# Sequence edits in a minibinder against bacterial peptide deformylase

Target, bacterial peptide deformylase: MALRTIREIGDDVLVKNCKEVKEITPRIKELVEDMLETMYEANGVGLAAPQVGILKRIFVIDVTGEDPMVFINPEILETSGEQTGYEGCLSVPGKSGIVTRANYVKAKATDLDGNEFIIEGEELLARAIQHENDHLNGKMYVDKVEGELVDNEELIAQQEEEE

Starting minibinder: EIFKRYKGYSILRPRPLKNGYYRAAIANKNGKVVGFLNIPDPDDDRKPTVYISDMDSEMEKAIRELVRANGLTPDKILPIQF

Modelled complex:
């Protein structure tokens, strides 16, 4: 299990479409383990394979800190509702932006054992699934930001003024 | 280790990271995770960072007080990283 380098905005790998996983090999399992460790060490709740330079339709999510989930060949089946709030991305360091997403998502994917599953997510989990799924299609939240990206330093400075 | 609650918010069991920090989820009164606390090693004088799901000023203030009630002084509160 090893940390992988997180690719940052401007890297061509982040704007490419990912390929389906045809077979869950030991190499795929190793990639997923590395992605989970990389996500945790970077203080993220999600990570997609292109963010570590691998153009495969895989992402991982853990929005509770104790429930890692692996999505291989995911497909969003349904969305409904909406939520609006700040989003940040491990591949866009030091910035945040306001993004509106569906508040409910129903998705299917394959797990590491090769079993298809369906998951219904709301709120944080729904946002995470939509965010990571965009990465598989070469899209990032900066394409969906309402208004302008904000430097995190500006958010912090506002906190100091209000104290 | 048991953290004090504040206005229904709680800090859940910390998990160690390879960089010497600890990461703990923050839950609201309904048990739903709304943030994460990144805590430096006790021997490190760096301040903790908090990540929250909603940059609402009321929630930010409540979470800041939660962290302070547990003897920590958060340096920055940021949106959750996806």
């Amino acid at each position: 299990m090893a940390l992988r380098t997180i690719r940052e905005i401007g890297d061509d790998v982040l704007v490419k479409n990912c390929k389906e996983v045809k077979e869950i090999t030991p190499r795929i399992k190793e990639l997923v383990e590395d992605m989970l460790e990389t996500m945790y060490e970077a203080n993220g709740v999600g990570l997609a394979a292109p963010q570590v330079g691998i153009l495969k339709r895989i992402f991982v999510i853990d929005v509770t800190g104790e429930d890692p989930m692996v999505f291989i060949n995911p497909e969003i089946l349904e969305t409904s509702g909406e939520q609006t709030g700040y989003e940040g991305c491990l591949s866009v360091p030091g910035k945040s932006g306001i993004v509106t997403r569906a508040n409910y998502v129903k998705a299917k994917a394959t797990d590491l054992d090769g079993n298809e599953f369906i998951i219904e997510g709301e709120e944080l989990l729904a946002r995470a699934i939509q965010h990571e799924n965009d990465h598989l299609n070469g899209k990032m939240y900066v394409d969906k930001v309402e208004g302008e990206l904000v430097d995190n330093e500006e958010l912090i400075a506002q906190q100091e003024e209000e104290e | 280790e048991i953290f004090k609650r504040y206005k229904g918010y709680s800090i859940l069991r910390p998990r160690p990271l390879k960089n010497g920090y600890y990461r703990a989820a923050i839950a609201n009164k309904n048990g739903k995770v709304v943030g994460f606390l990144n805590i430096p090693d006790p021997d490190d004088d760096r301040k903790p960072t908090v990540y929250i799901s909603d940059m609402d000023s009321e929630m930010e203030k409540a979470i800041r007080e939660l962290v302070r009630a547990n003897g920590l002084t958060p340096d920055k509160i940021l949106p959750i990283q996806f």

All structures and binding effects described here were computed, not measured.

## 1. F36Y/F82Y

Binding-wise, the F36Y/F82Y variant was predicted to be impaired relative to the starting design, which remained the running best. On binder strand 4, Phe36 had rested against target Val45 and Thr64; tyrosine gave up Thr64 and hydrogen-bonded to the target's Asn43 backbone. The binder's C-terminal Tyr82 sat where phenylalanine had, among target Val45, Glu87, Leu124, Arg127, Ala128 and His131. Although the contacts changed more at position 36, neither edit was tested alone.

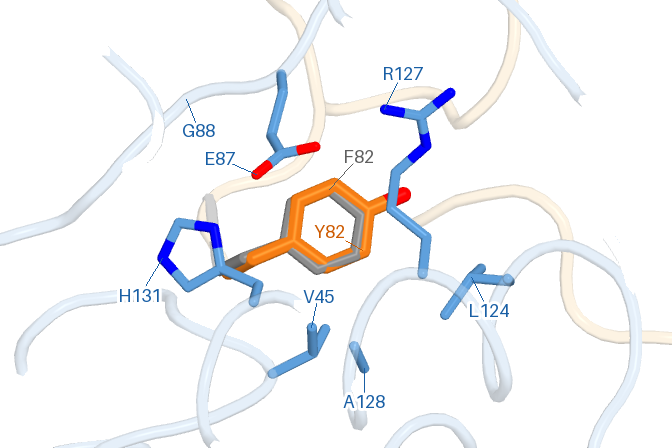
F82Y beside target Val45, Leu124, Arg127 and His131, with the old side chain gray, the new one orange and target residues blue. Here and below, any dashes link polar atoms that lie close in one sampled model; the text follows the consensus of the predictions, so the two can differ.

## 2. K32N/K76L

The computed annotation for K32N/K76L was affinity-reducing, and the edits were dropped. In a binder loop, Lys32 had formed a salt bridge with target Glu123, which neutral asparagine replaced with a hydrogen bond. Binder Leu76, also in a loop, met target Ile156 as lysine had. Losing the charge pair may have contributed, although binder Leu17 and Lys18 also parted from target Glu41.

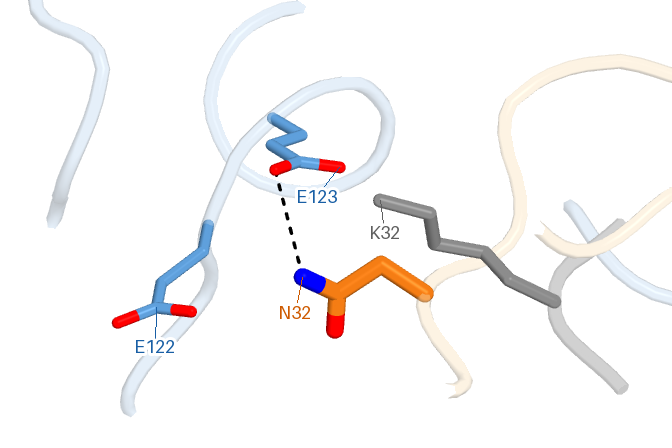
K32N with target Glu122 and Glu123.

## 3. R15M/R23I/N38L

For the R15M/R23I/N38L variant, predicted affinity fell relative to the running best. All three edits made polar strand residues of the binder hydrophobic. Met15 gained contact with target Tyr40, but Ile23 could not reproduce the arginine's hydrogen bond to the target's Gly44 backbone, and Leu38 touched target Asn43 without the former hydrogen bond. The added nonpolar contact apparently did not repay these losses.

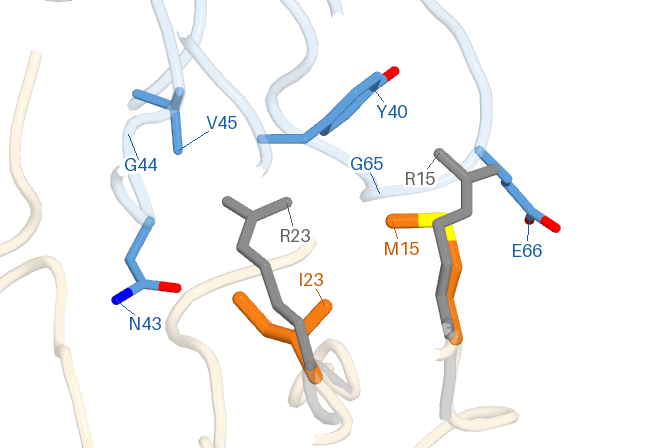
R23I and R15M with target Tyr40, Asn43, Gly44 and Glu66.

## 4. L17K/K18H

L17K/K18H was predicted to make the design a far looser binder than the running best. On binder strand 2, Leu17 had lain against target Tyr40 and Glu41, whereas lysine found no lasting partner. In the adjoining binder loop, His18 touched target Tyr40 but abandoned the contacts Lys18 had made with target Glu37 and Glu41. Binder Asn19 also lost its backbone hydrogen bond to target Glu41, suggesting that the whole segment fitted this target helix less well.

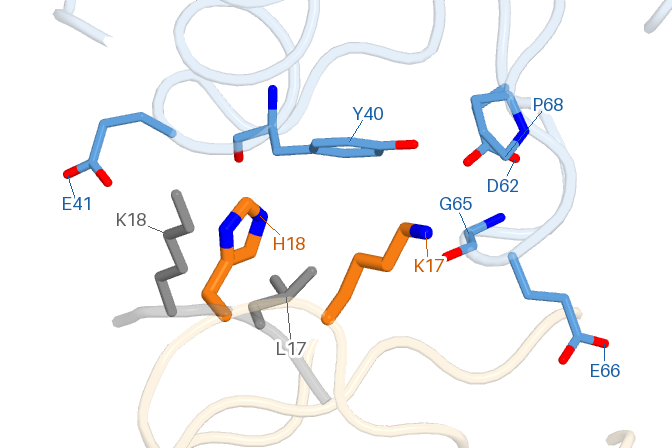
K18H and L17K with target Tyr40, Glu41 and Glu66, the old binder superposed on the new pose.

## 5. K32R/R64P/I80W

In terms of modelled binding, the K32R/R64P/I80W variant was severely impaired. Binder Arg32 kept the salt bridge to target Glu123, and Trp80 in the binder's tail retained the isoleucine's contacts with target Val45 and Leu124 and its backbone bond to target Gly88. Pro64 removed a hydrogen bond from the binder's helix to target Gln159. Proline may have strained the helix, or tryptophan may have crowded its site; the contacts did not distinguish these possibilities.

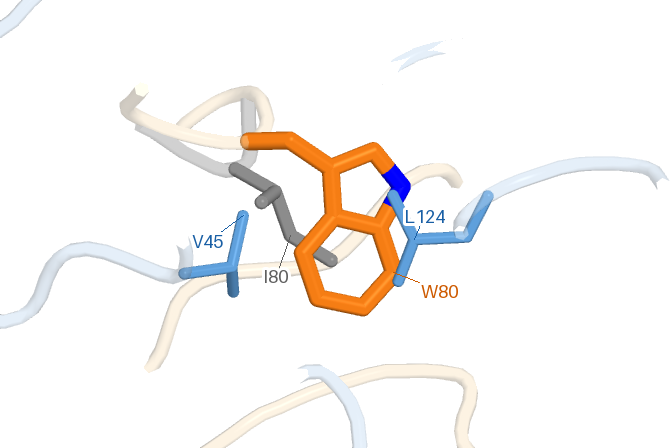
I80W with target Val45 and Leu124.

## 6. R23M/R68K/K76W

For R23M/R68K/K76W, the predicted annotation was strongly affinity-reducing. Binder Met23 lay against target Thr64 and Gly65 instead of hydrogen-bonding to target Gly44. On the binder's helix, Lys68 kept the positive charge but lost the salt bridge to target Glu163, while binder Trp76 still touched target Ile156. As in variant 3, a nonpolar residue at position 23 accompanied a setback, consistent with a role for arginine as a donor to the target backbone.

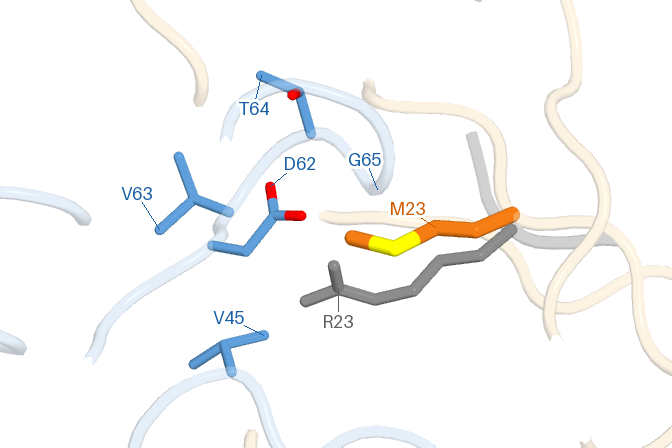
R23M with target Asp62, Thr64 and Gly65, the old binder superposed on the new pose.

## 7. F36T/R46K/R64L

For the F36T/R46K/R64L variant, computed affinity stayed about level, and the running best was retained. Binder Thr36 only grazed target Val45, Val63 and Leu124, binder Leu64 lost the hydrogen bond to target Gln159, and binder loop position 46 had no stable partner before or after. Binder Arg23 gained a bond to the target's Asp62 backbone, perhaps compensating. Binder Leu17 and Lys18 left target Glu41 here too, so that loss alone probably did not explain variants 2 and 6.

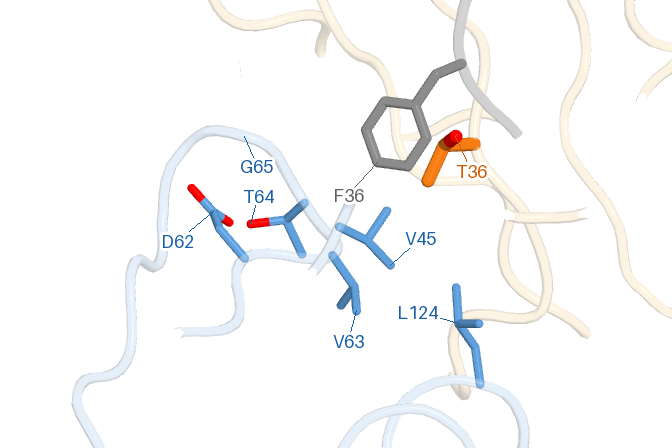
F36T with target Val45, Val63, Thr64 and Leu124.

## 8. R13N/N19S

R13N/N19S was expected to make the design a tighter binder, and both loop edits were carried into the new running best. Binder Arg13 had lacked a stable partner, but the shorter asparagine hydrogen-bonded to the target's Thr64 backbone and touched target Glu66. Binder Ser19 kept the backbone bond to target Glu41 and added one through its hydroxyl, while binder Arg15 and Arg23 settled against target Tyr40. Short polar side chains seemed to suit these loops, though their contributions were not separated.

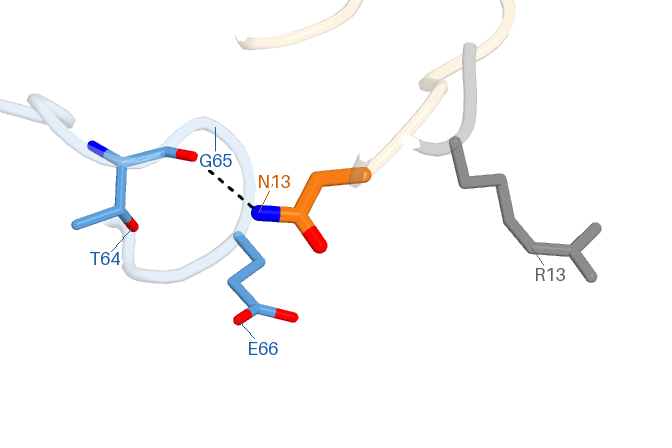
R13N with target Thr64, Gly65 and Glu66.

## 9. N13R/F36P/M55L

Binding-wise, the N13R/F36P/M55L variant was computed to be greatly impaired relative to the new running best. Restoring binder Arg13 removed the bond to target Thr64. Binder Pro36 touched target Val45 but no longer Val63 or Thr64, while Leu55 in a binder loop kept target Tyr86 and added target Leu155. Because proline lacks a backbone amide hydrogen, it may also have disturbed the binder's sheet at a position where threonine had been tolerated.

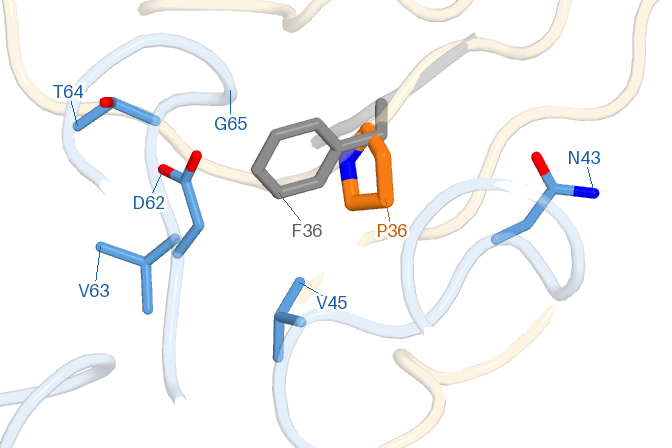
F36P with target Asn43, Val45, Val63 and Thr64.

## 10. R15V/L17F/Q81M

The modelled annotation for R15V/L17F/Q81M was affinity-reducing. In the running best, binder Arg15 hydrogen-bonded to target Tyr40 and paired with target Asp62; valine could do neither and lay against target Gly65 and Glu66. Binder Phe17 kept target Tyr40, and Met81 in the binder's tail added contact with target Cys89. Binder Asn13 also lost its hold on the target, so the polar losses plausibly outweighed the extra packing.

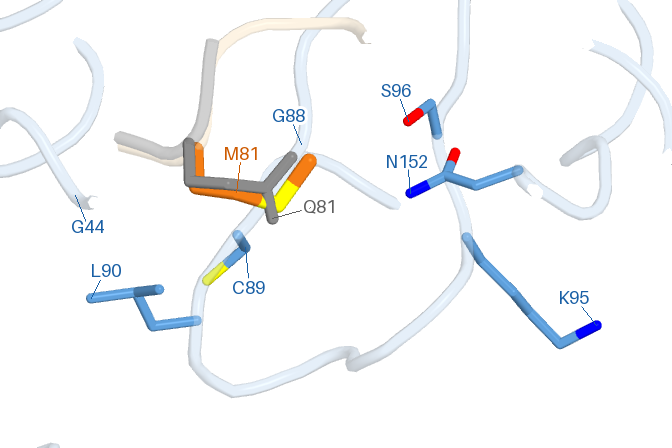
Q81M with target Gly88, Cys89 and Leu90.

## 11. K76L/L78N

For the K76L/L78N variant, predicted affinity fell sharply relative to the running best. Binder Leu76 preserved contact with target Ile156. On binder strand 6, Leu78 had nestled against Asn152 and Ile156 of a target helix, which asparagine scarcely reached. A polar amide is a poor partner for isoleucine, making position 78 a likely contributor, although K76L had also appeared in unfavorable variant 2.

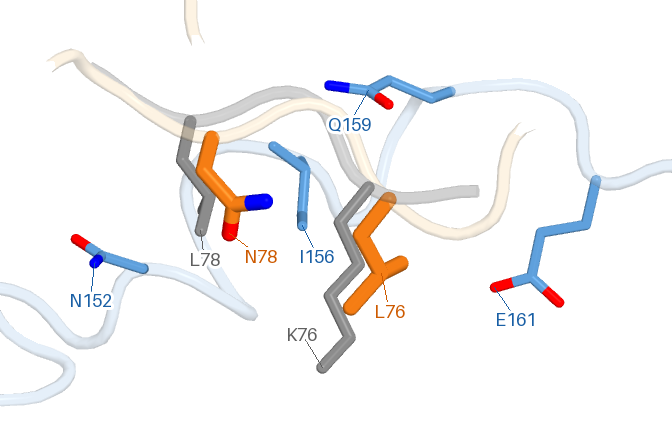
K76L and L78N with target Asn152, Ile156 and Gln159.

## 12. F36I/Q81R/F82Y

F36I/Q81R/F82Y was predicted to yield a tighter binder, and all three edits joined the running best. Binder Arg81 kept the glutamine's backbone pairing with target Val45 and its contacts with target Gly88 and Leu90, while adding target Cys89 and a hydrogen bond to the target's Ala42 backbone. Binder Ile36, a branched residue suited to strands, met target Asn43 and Val45 but left Val63 and Thr64. Binder Tyr82 kept the same neighbors, though a backbone bond to target His131 disappeared. The arginine's reach offered a plausible but unisolated explanation, and F82Y had now accompanied both a loss and a gain.

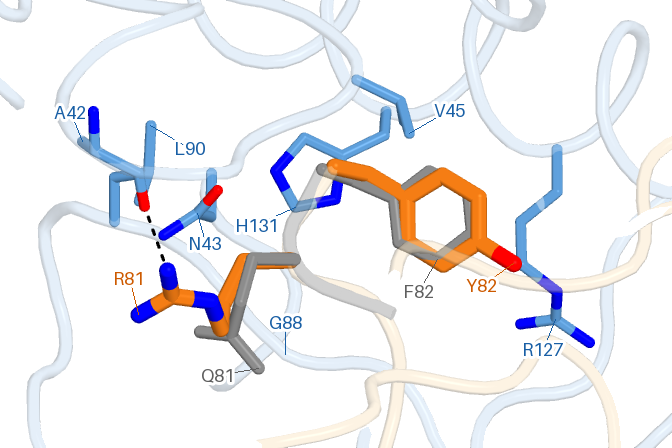
F82Y and Q81R with target Ala42, Val45, Gly88, Leu90 and His131.

## 13. K76L/P79N/R81V

In predicted binding, the K76L/P79N/R81V variant was impaired. On binder strand 6, Pro79 had fitted against target Tyr86, Ser96 and Leu155, whereas asparagine made only glancing contacts. Binder Val81 kept the backbone pairing but lost the bond to target Ala42, and binder Leu76 moved from target Ile156 to Gln159. The binder also shifted on the target, which further obscured the effect of each edit.

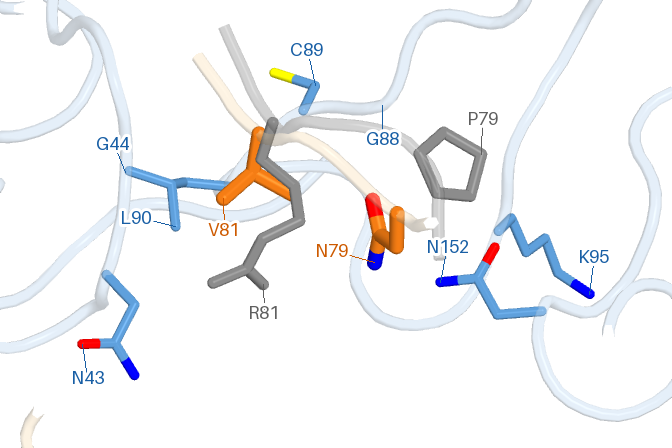
R81V and P79N with target Gly88, Cys89, Leu90 and Asn152.

## 14. L78S/R81M

L78S/R81M was annotated as affinity-reducing in the predictions. Small, polar Ser78 in the binder lost target Asn152 and hardly reached target Ile156. Binder Met81 still lay along target Gly88, Cys89 and Leu90, but its side chain could not donate a hydrogen bond to target Ala42. Either loss could have mattered, echoing variants 11 and 13.

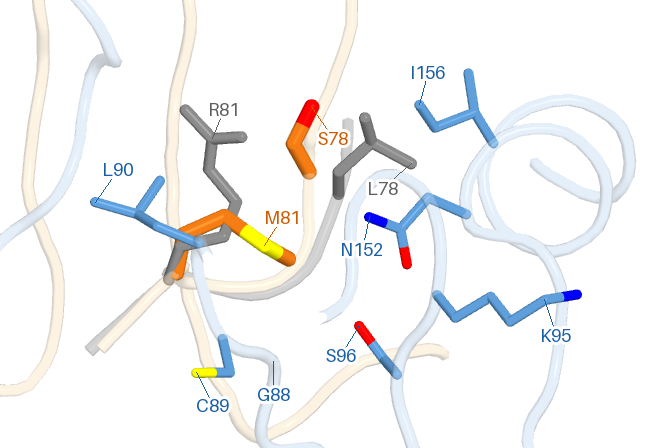
R81M and L78S with target Cys89, Leu90, Asn152 and Ile156.

## 15. L17P/A25M/L78F

For the L17P/A25M/L78F variant, modelled affinity fell far below that of the running best. Binder Pro17 lost target Tyr40 and only brushed target Glu41. Met25 on binder strand 3 added target Gly65 to the alanine's contact with target Thr64, and binder Phe78 kept the leucine's partners. Proline may have both removed packing and distorted strand 2, although crowding by the two larger side chains could not be excluded.

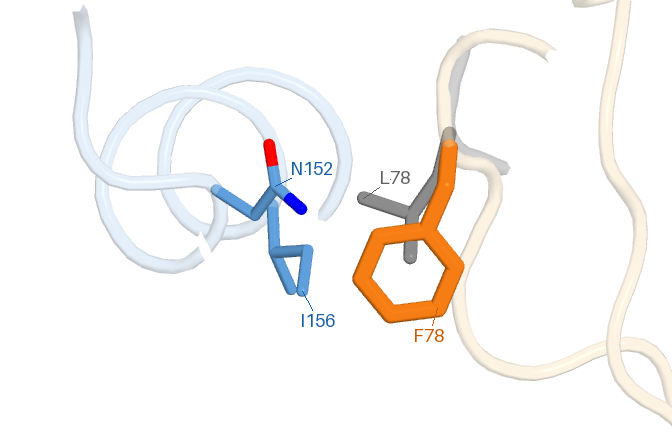
L78F with target Asn152 and Ile156.

## 16. K32H/P79M

K32H/P79M was expected to make the design a looser binder than the running best. Binder His32, probably uncharged, lost the salt bridge to target Glu123. Binder Met79 kept target Tyr86 and Ser96 but not Leu155, and nearby binder Ile77 lost its backbone bond to target Gln159. The rigid proline may have held this stretch in shape, though the lost charge pair was an equally possible cause.

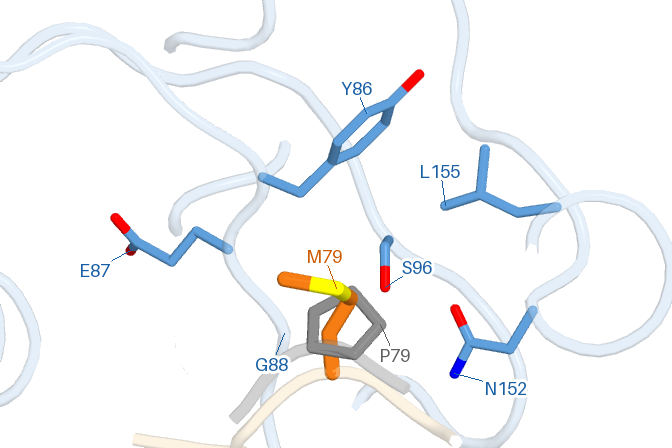
P79M with target Tyr86, Ser96 and Leu155.

## 17. L17G/E60T

Binding-wise, the L17G/E60T variant was modelled as impaired, and it was not carried forward. Lacking a side chain, binder Gly17 lost target Tyr40 and made only faint contact with target Glu41. Thr60 on the binder's helix sat more closely against target Gln159 than glutamate had, which apparently did not make up for the missing leucine.

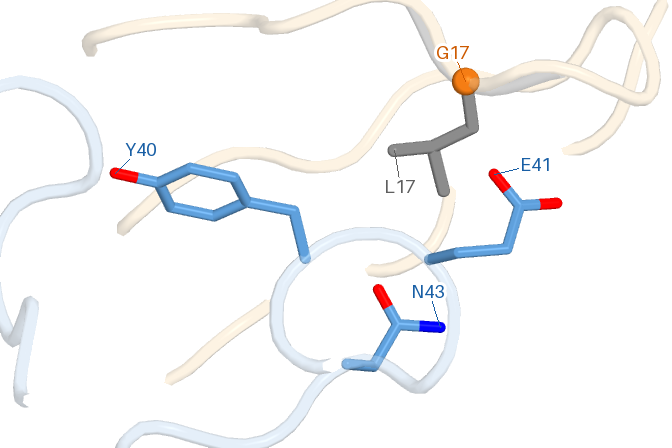
L17G with target Tyr40, Glu41 and Asn43.

## Final design and target preferences

The best design overall was variant 12, which carried R13N/N19S/F36I/Q81R/F82Y. It was predicted to bind better than the starting design, and its interface was modelled with confidence.

Final minibinder: EIFKRYKGYSILNPRPLKSGYYRAAIANKNGKVVGILNIPDPDDDRKPTVYISDMDSEMEKAIRELVRANGLTPDKILPIRY

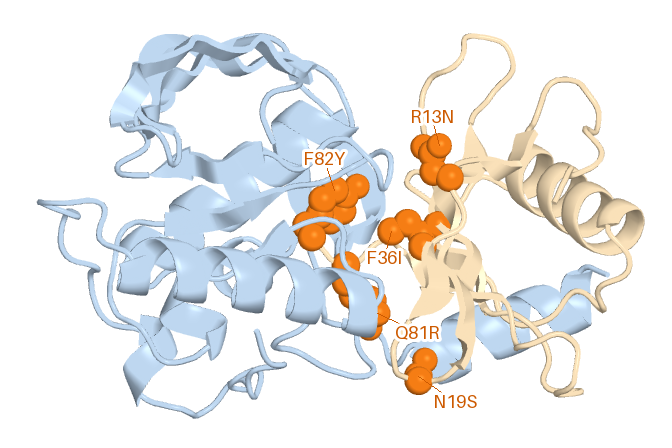
The final complex, with the target pale blue, the binder pale orange and side chains that differ from the start as orange spheres.

Because edits always came in groups, preferences at single positions remain inferences. The predictions favored a binder whose tail, residues 80 to 82, paired its backbone with target Val45 and Gly88. Along this end of the binder, they favored leucine at 78 against target Ile156, proline at 79 against target Tyr86 and Leu155, isoleucine at 80 against target Val45 and Leu124, a long hydrogen-bond donor at 81 reaching target Ala42, and an aromatic ring at 82 beside target His131.

Elsewhere on the binder, they favored Leu17 against target Tyr40, arginines at 15 and 23 bonding to the target backbone, and short polar residues at 13 and 19 for target Thr64 and Glu41. A positive charge at 32 complemented target Glu123, and isoleucine at 36 suited target Val45.

The predictions disfavored variants that put new prolines in the binder's strands or helix, made Arg15, Arg23 or Arg81 nonpolar, removed the charge at 32, or replaced Leu17, Lys76, Leu78 or Pro79, although the contacts offered little explanation for Lys76.